A nanobody against a Gordonia LpqN/LpqT family lipoprotein

The target was an LpqN/LpqT family lipoprotein from Gordonia.

Target sequence: MSIALTRFIVDSSVDVNDLLDHAFVESRGLPGWIEDRADRFPVSNRTEGGTIQAGRWVGPDGRSRYLANKDVLYQRANVVYLLQTSATTASTSTTVQAGLQDIVVSAHLED

Starting nanobody, numbered sequentially: EVQLVESGGGVVQPGGSLRLSCAASGFIFSLNPMYWYRQAAGIERELIARIGSDGTTNYVDSVKGRFTISRDNSENTMYLQMNSLRAEDTGLYYCAKIQYGPDRRVSLIWGQGTLVTVSS

All structures and effects on binding were computed predictions, not measurements.

The first candidate combined Y35W in CDR1 with Y100H in CDR3. Binder Y35 had rested against target D18, and binder Y100 against target F8, L19, H22 and L82. Relative to the starting design, the pair was predicted to disfavor complex formation. No reliable binding pose emerged, so the effects of the bulkier tryptophan and the smaller, more polar histidine could not be traced.

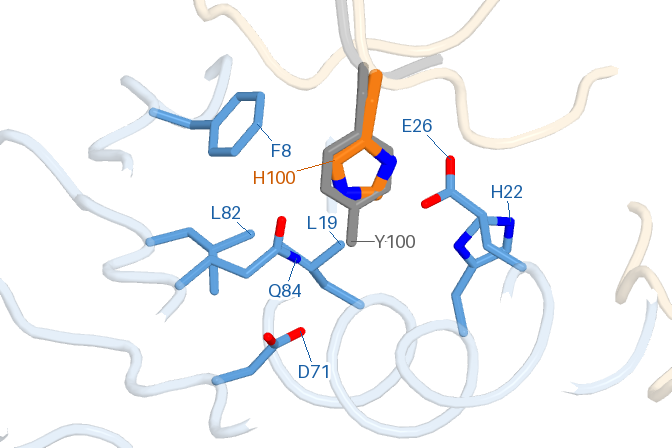
Binder Y100H is shown near target F8, L19, H22 and L82, with the old side chain gray, the new one orange and target residues blue. Each close-up shows one of several predicted models, with close polar atoms joined by dashes; the text follows the consensus of the predictions, so the two can differ.

The replacement V106I altered a CDR3 valine that touched target F8, V10 and L19 and formed backbone hydrogen bonds with target I9 and D11. The variant behaved as a greatly improved binder in the prediction and became the current lead. Isoleucine kept those interactions and also reached target V14 and L82. Its extra carbon probably filled a hydrophobic space between the target's strands and helix.

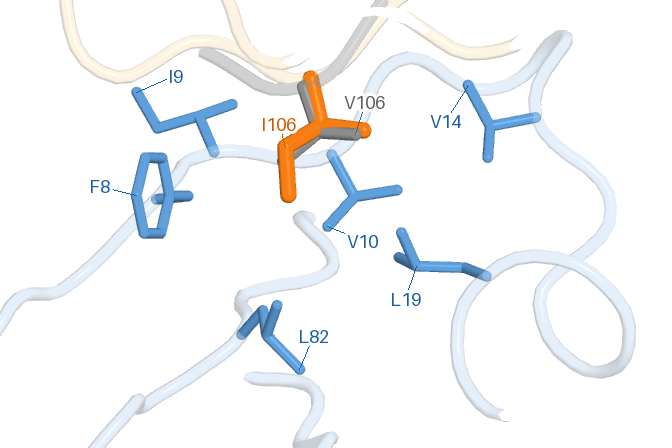
Binder V106I is shown among target F8, V10, V14, L19 and L82.

Next came Y35L, R104A and S107R. Binder Y35 had hydrogen-bonded to target D18, while in CDR3, R104 had met target T6 and I9, and S107 had lain against target D11. All told, the variant was expected to bind more strongly, and all three replacements were carried forward. Binder L35 and R107 only grazed the target, and A104 kept just the backbone bond to target I9. Elsewhere, binder R50 gained a salt bridge to target D15, and binder I98 and L108 gained contact with target H22 and V14, respectively, as a few other contacts lapsed. The benefit may have come from this resettling, but no single replacement could be credited.

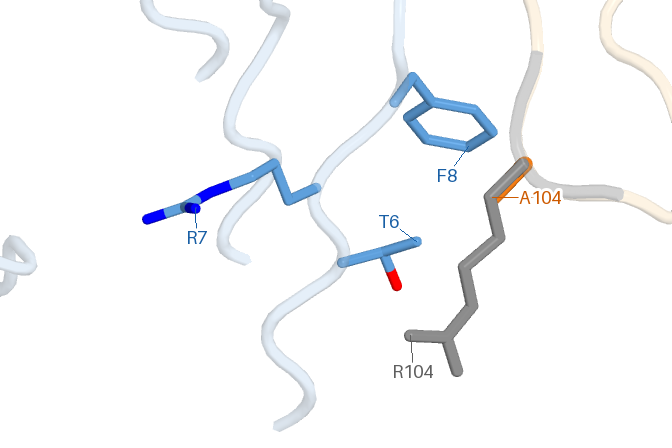
Binder R104A is shown beside target T6, R7 and F8.

G101F and R107A changed a CDR3 glycine with no lasting target contact and the arginine that brushed target D11 and V14. Relative to the current lead, the pair seemed to favor complex formation in the model, and this candidate became the lead. Binder A107 settled against target D11 and binder A104 against target F8, while F101 found no stable partner. A short side chain at 107 may have let the loop sit closer, or the loss of glycine may have stiffened it.

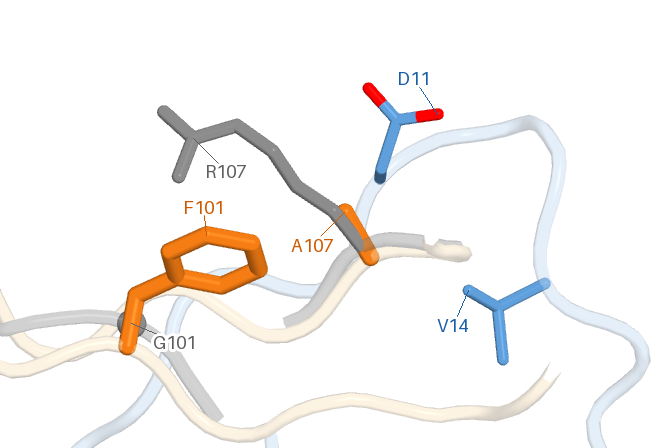
Binder R107A and G101F are shown with target D11 and V14.

P33G and Y100R replaced a CDR1 proline that skimmed target D21, H22 and V25, and the tyrosine lying on target F8, L19 and H22. The variant was modelled as a compromised binder and was set aside. Binder G33 made no persistent contact, and R100 kept target F8 but traded L19 and H22 for a salt bridge with E26. The new charge pair apparently did not repay the loss of aromatic packing, proline rigidity or both.

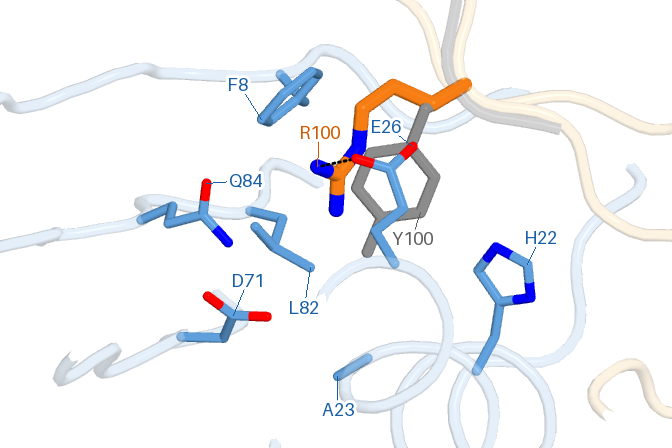
Binder Y100R is shown near target F8, H22 and E26.

Another candidate joined R50H to I106M. Binder R50, in CDR2, had formed a salt bridge with target D18, and binder I106 had nestled among target F8, V10, L19 and L82. Overall, the variant was predicted to bind far more weakly. It could not be placed with confidence, but histidine, short and mostly neutral, would be a poor partner for aspartate, and flexible methionine might fit less snugly than isoleucine.

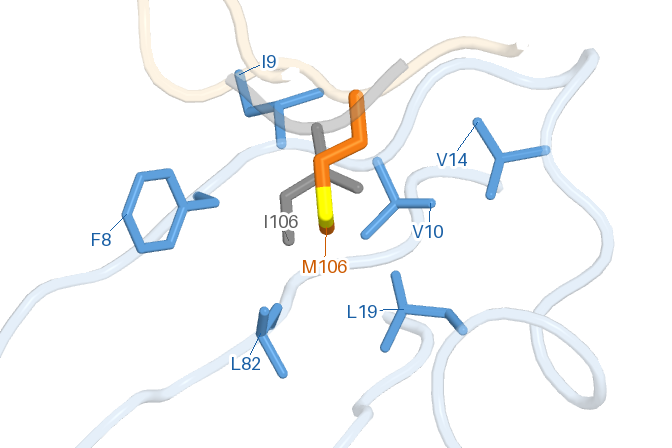
Binder I106M is shown among target F8, V10, L19 and L82.

L31T, R50Y and Y100A reached into all three CDRs. Binder L31 had touched target R28, binder R50 had paired with target D18, and binder Y100 had covered target F8, L19 and H22. Against the current lead, the set was computed to disfavor complex formation strongly. There was no dependable pose to inspect, though removing a positive charge and much nonpolar surface together was a plausible cause.

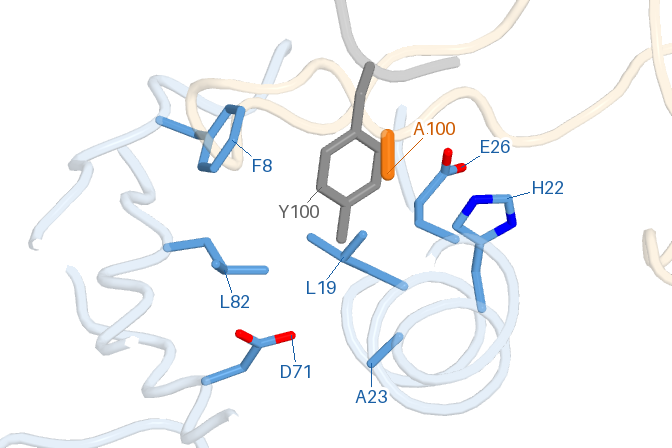
Binder Y100A is shown near target F8, L19 and H22, with the variant laid onto the current lead's pose.

L108I changed only the branching of a CDR3 side chain that lay against target loop residues S13 and V14. The variant behaved as a poorer binder in the prediction. Isoleucine touched the same residues, so the contacts did not explain the loss. Branching next to the backbone may have suited this position less well.

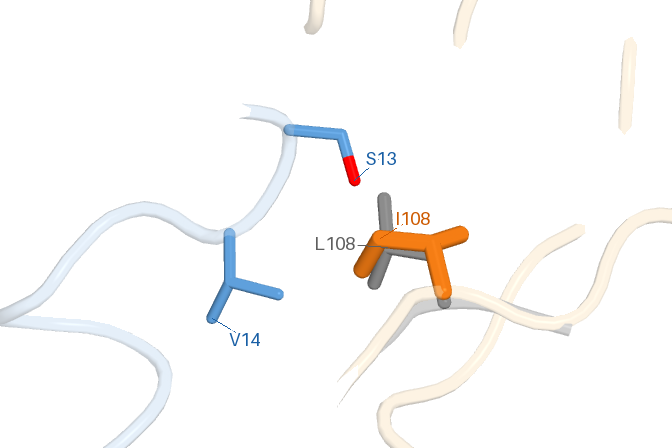
Binder L108I is shown beside target S13 and V14.

R50K, I98Q and A104V were tried together. Binder R50 had paired with target D18, binder I98 in CDR3 had contacted target V14, D18, L19 and H22, and binder A104 had met target F8 and I9. All told, the variant was expected to bind much more weakly. Binder K50 formed salt bridges with target D15 and D18, and V104 preserved alanine's contacts, but Q98 retained only target L19. A polar amide on a largely hydrophobic patch was the likeliest cause, although it was not tested alone.

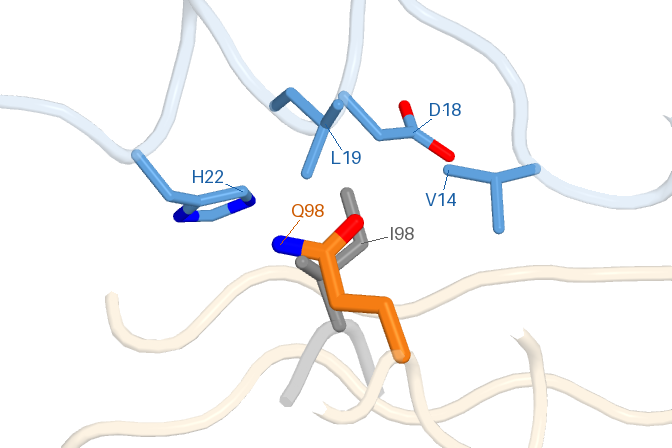
Binder I98Q is shown with target V14, D18, L19 and H22.

L31R, P33I and Y100F faced the target's helical region, where binder L31 had touched target R28, binder P33 had grazed target D21, H22 and V25, and binder Y100 had met target F8, L19 and H22. Relative to the current lead, the combination was predicted to disfavor complex formation sharply. Binder I33 made firmer contacts than proline, and F100 kept tyrosine's partners and added target L82, but R31 only brushed target V25 and G29. The added packing thus gave no hint of the outcome. Repulsion between binder R31 and target R28, an altered CDR1 shape or the missing tyrosine hydroxyl could each have contributed.

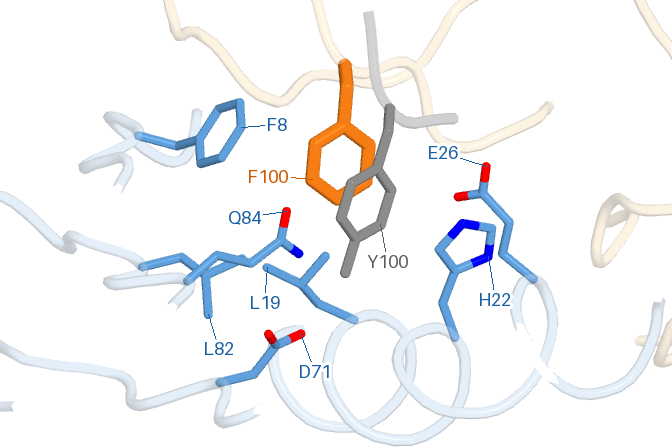
Binder Y100F is shown near target F8, L19, H22 and L82.

I98K, I106Y and L108N replaced three aliphatic CDR3 residues that together spanned target F8, V10, S13, V14, D18, L19, H22 and L82. The variant was modelled as a severely compromised binder. Its pose was uncertain, but a charge, a bulky ring and an amide probably matched this mostly nonpolar surface badly.

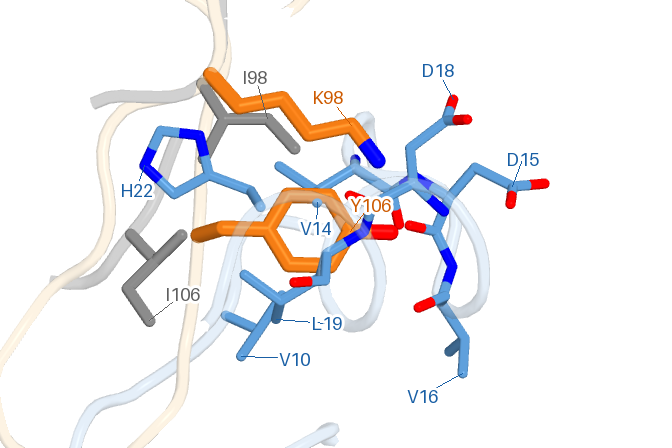
Binder I106Y and I98K are shown near target V10, V14, D18 and L19, with the variant laid onto the current lead's pose.

N32W enlarged a CDR1 residue that had only glancing contact with target H22 and V25. On balance, the variant was predicted to bind more weakly. Tryptophan lay against target H22, which also gained a hydrogen bond from the backbone of binder L31. However, binder I98 and Y100 both lost that histidine, and L31 shifted from target R28 to V25. The new ring seemed to displace more useful contacts than it supplied.

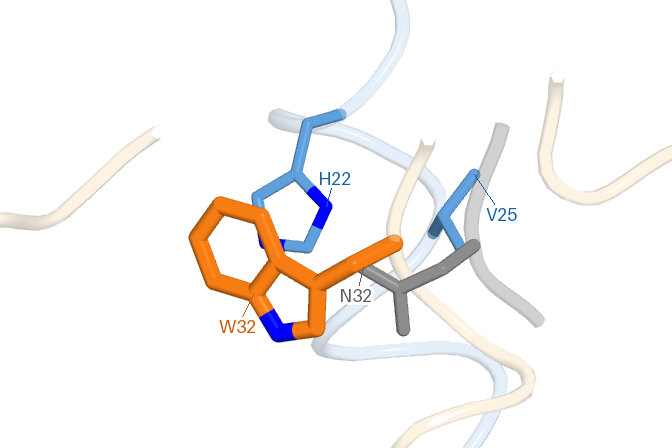
Binder N32W is shown beside target H22 and V25.

I106F and L108S changed the isoleucine seated among target F8, V10, L19 and L82 and the leucine on target S13 and V14. Compared with the current lead, the pair was computed to disfavor complex formation heavily. No trustworthy pose resulted. Phenylalanine may have overfilled its space, while serine would have offered target V14 little nonpolar surface.

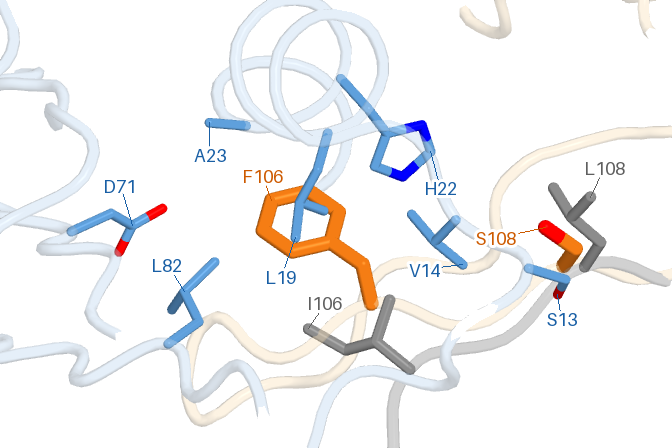
Binder I106F and L108S are shown near target S13, V14, L19 and L82, with the variant laid onto the current lead's pose.

A104Q lengthened a residue that touched target F8 and shared a backbone hydrogen bond with target I9. In the prediction, the variant behaved as a binder about equivalent to the current lead, which was retained. Glutamine kept both interactions and added target T6, suggesting that the backbone mattered more here than the side chain.

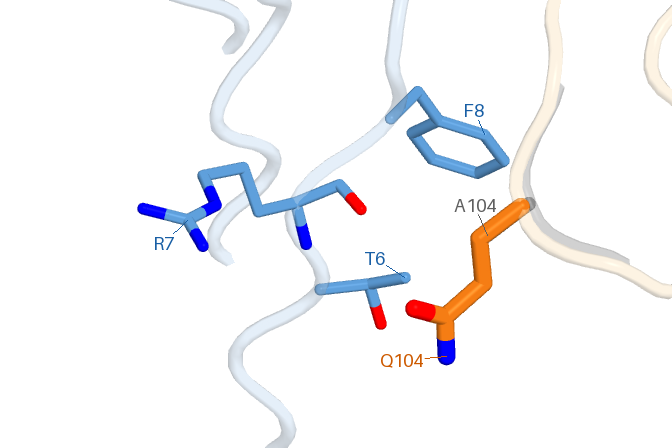
Binder A104Q is shown beside target T6, R7 and F8.

N58D and A104R altered a CDR2 residue with no consistent target contact and the same alanine beside target F8 and I9. All told, the variant was expected to bind about as well, and the lead was unchanged. Binder D58 remained unengaged, and R104, like glutamine, added target T6. This suggested that removing that arginine had not by itself driven the earlier gain.

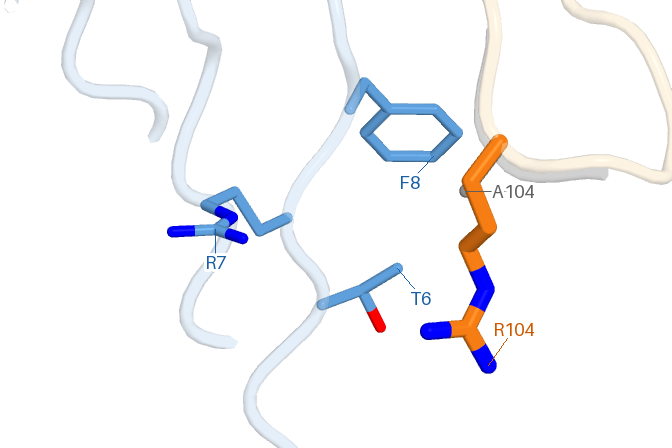
Binder A104R is shown with target T6, R7 and F8.

I98F and Y100M replaced two residues that shared target L19 and H22, the first also touching V14 and D18 and the second F8. Relative to the current lead, they were predicted to disfavor complex formation greatly. Binder F98 kept isoleucine's partners, but M100 held only target F8, and binder L31 and R50 lost packing against target R28 and D18, respectively. Losing the ring at 100 probably hurt, and extra bulk at 98 may have shifted its neighbors.

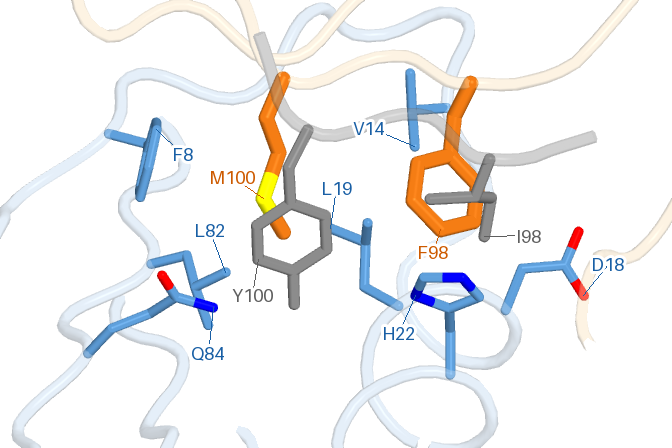
Binder I98F and Y100M are shown among target F8, V14, D18, L19 and H22.

L35Y, A104G and L108K changed residues that had, respectively, skimmed target D18, met target F8 and I9, and rested on target S13 and V14. The variant behaved as a much poorer binder in the model. Binder Y35 hydrogen-bonded to target D18, and binder K108 to the backbone of target S13 while still touching V14. Binder G104 kept its backbone bond but lost target F8. The new hydrogen bonds apparently could not offset a more flexible loop or a charge beside a nonpolar patch.

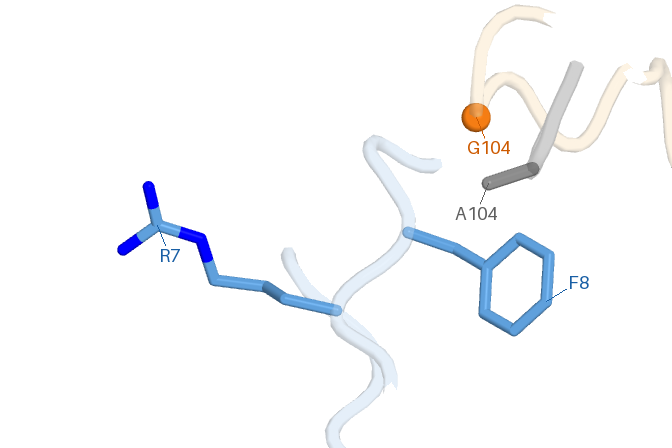
Binder A104G is shown beside target R7 and F8.

The best design overall was the fourth candidate, which differed from the start by Y35L, G101F, R104A, V106I and S107A. Its interface was modelled with confidence, and it was predicted to bind far better than the starting nanobody.

Final sequence: EVQLVESGGGVVQPGGSLRLSCAASGFIFSLNPMLWYRQAAGIERELIARIGSDGTTNYVDSVKGRFTISRDNSENTMYLQMNSLRAEDTGLYYCAKIQYFPDARIALIWGQGTLVTVSS

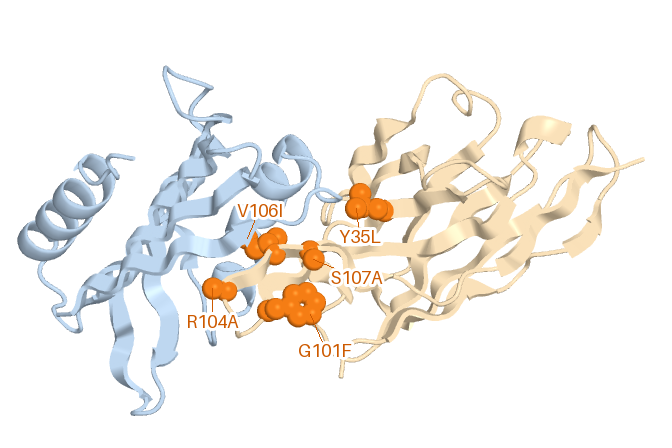
The whole final complex is shown with the target pale blue, the binder pale orange and the side chains that differ from the start as orange spheres.

Against this target, the predictions favored a CDR3 that paired its backbone at 104 and 106 with target I9 and D11 and laid nonpolar side chains over target F8, V10, V14, L19 and L82. The clearest preferences, each isolated by a single replacement, were isoleucine over valine at binder position 106 and leucine over isoleucine at 108. Combined replacements supported, less directly, keeping binder I98 and Y100 against target L19 and H22, binder R50 paired with target D18, and binder L31 against target R28. Alanine served at 104 and 107, and 104 also tolerated glutamine or arginine. The predictions disfavored tryptophan at binder position 32, as well as candidates carrying polar or charged residues at 98 or 108, aromatic rings at 106, or substitutes for Y100. Additional contacts were no guarantee of better predicted binding, especially when they disturbed this close hydrophobic fit.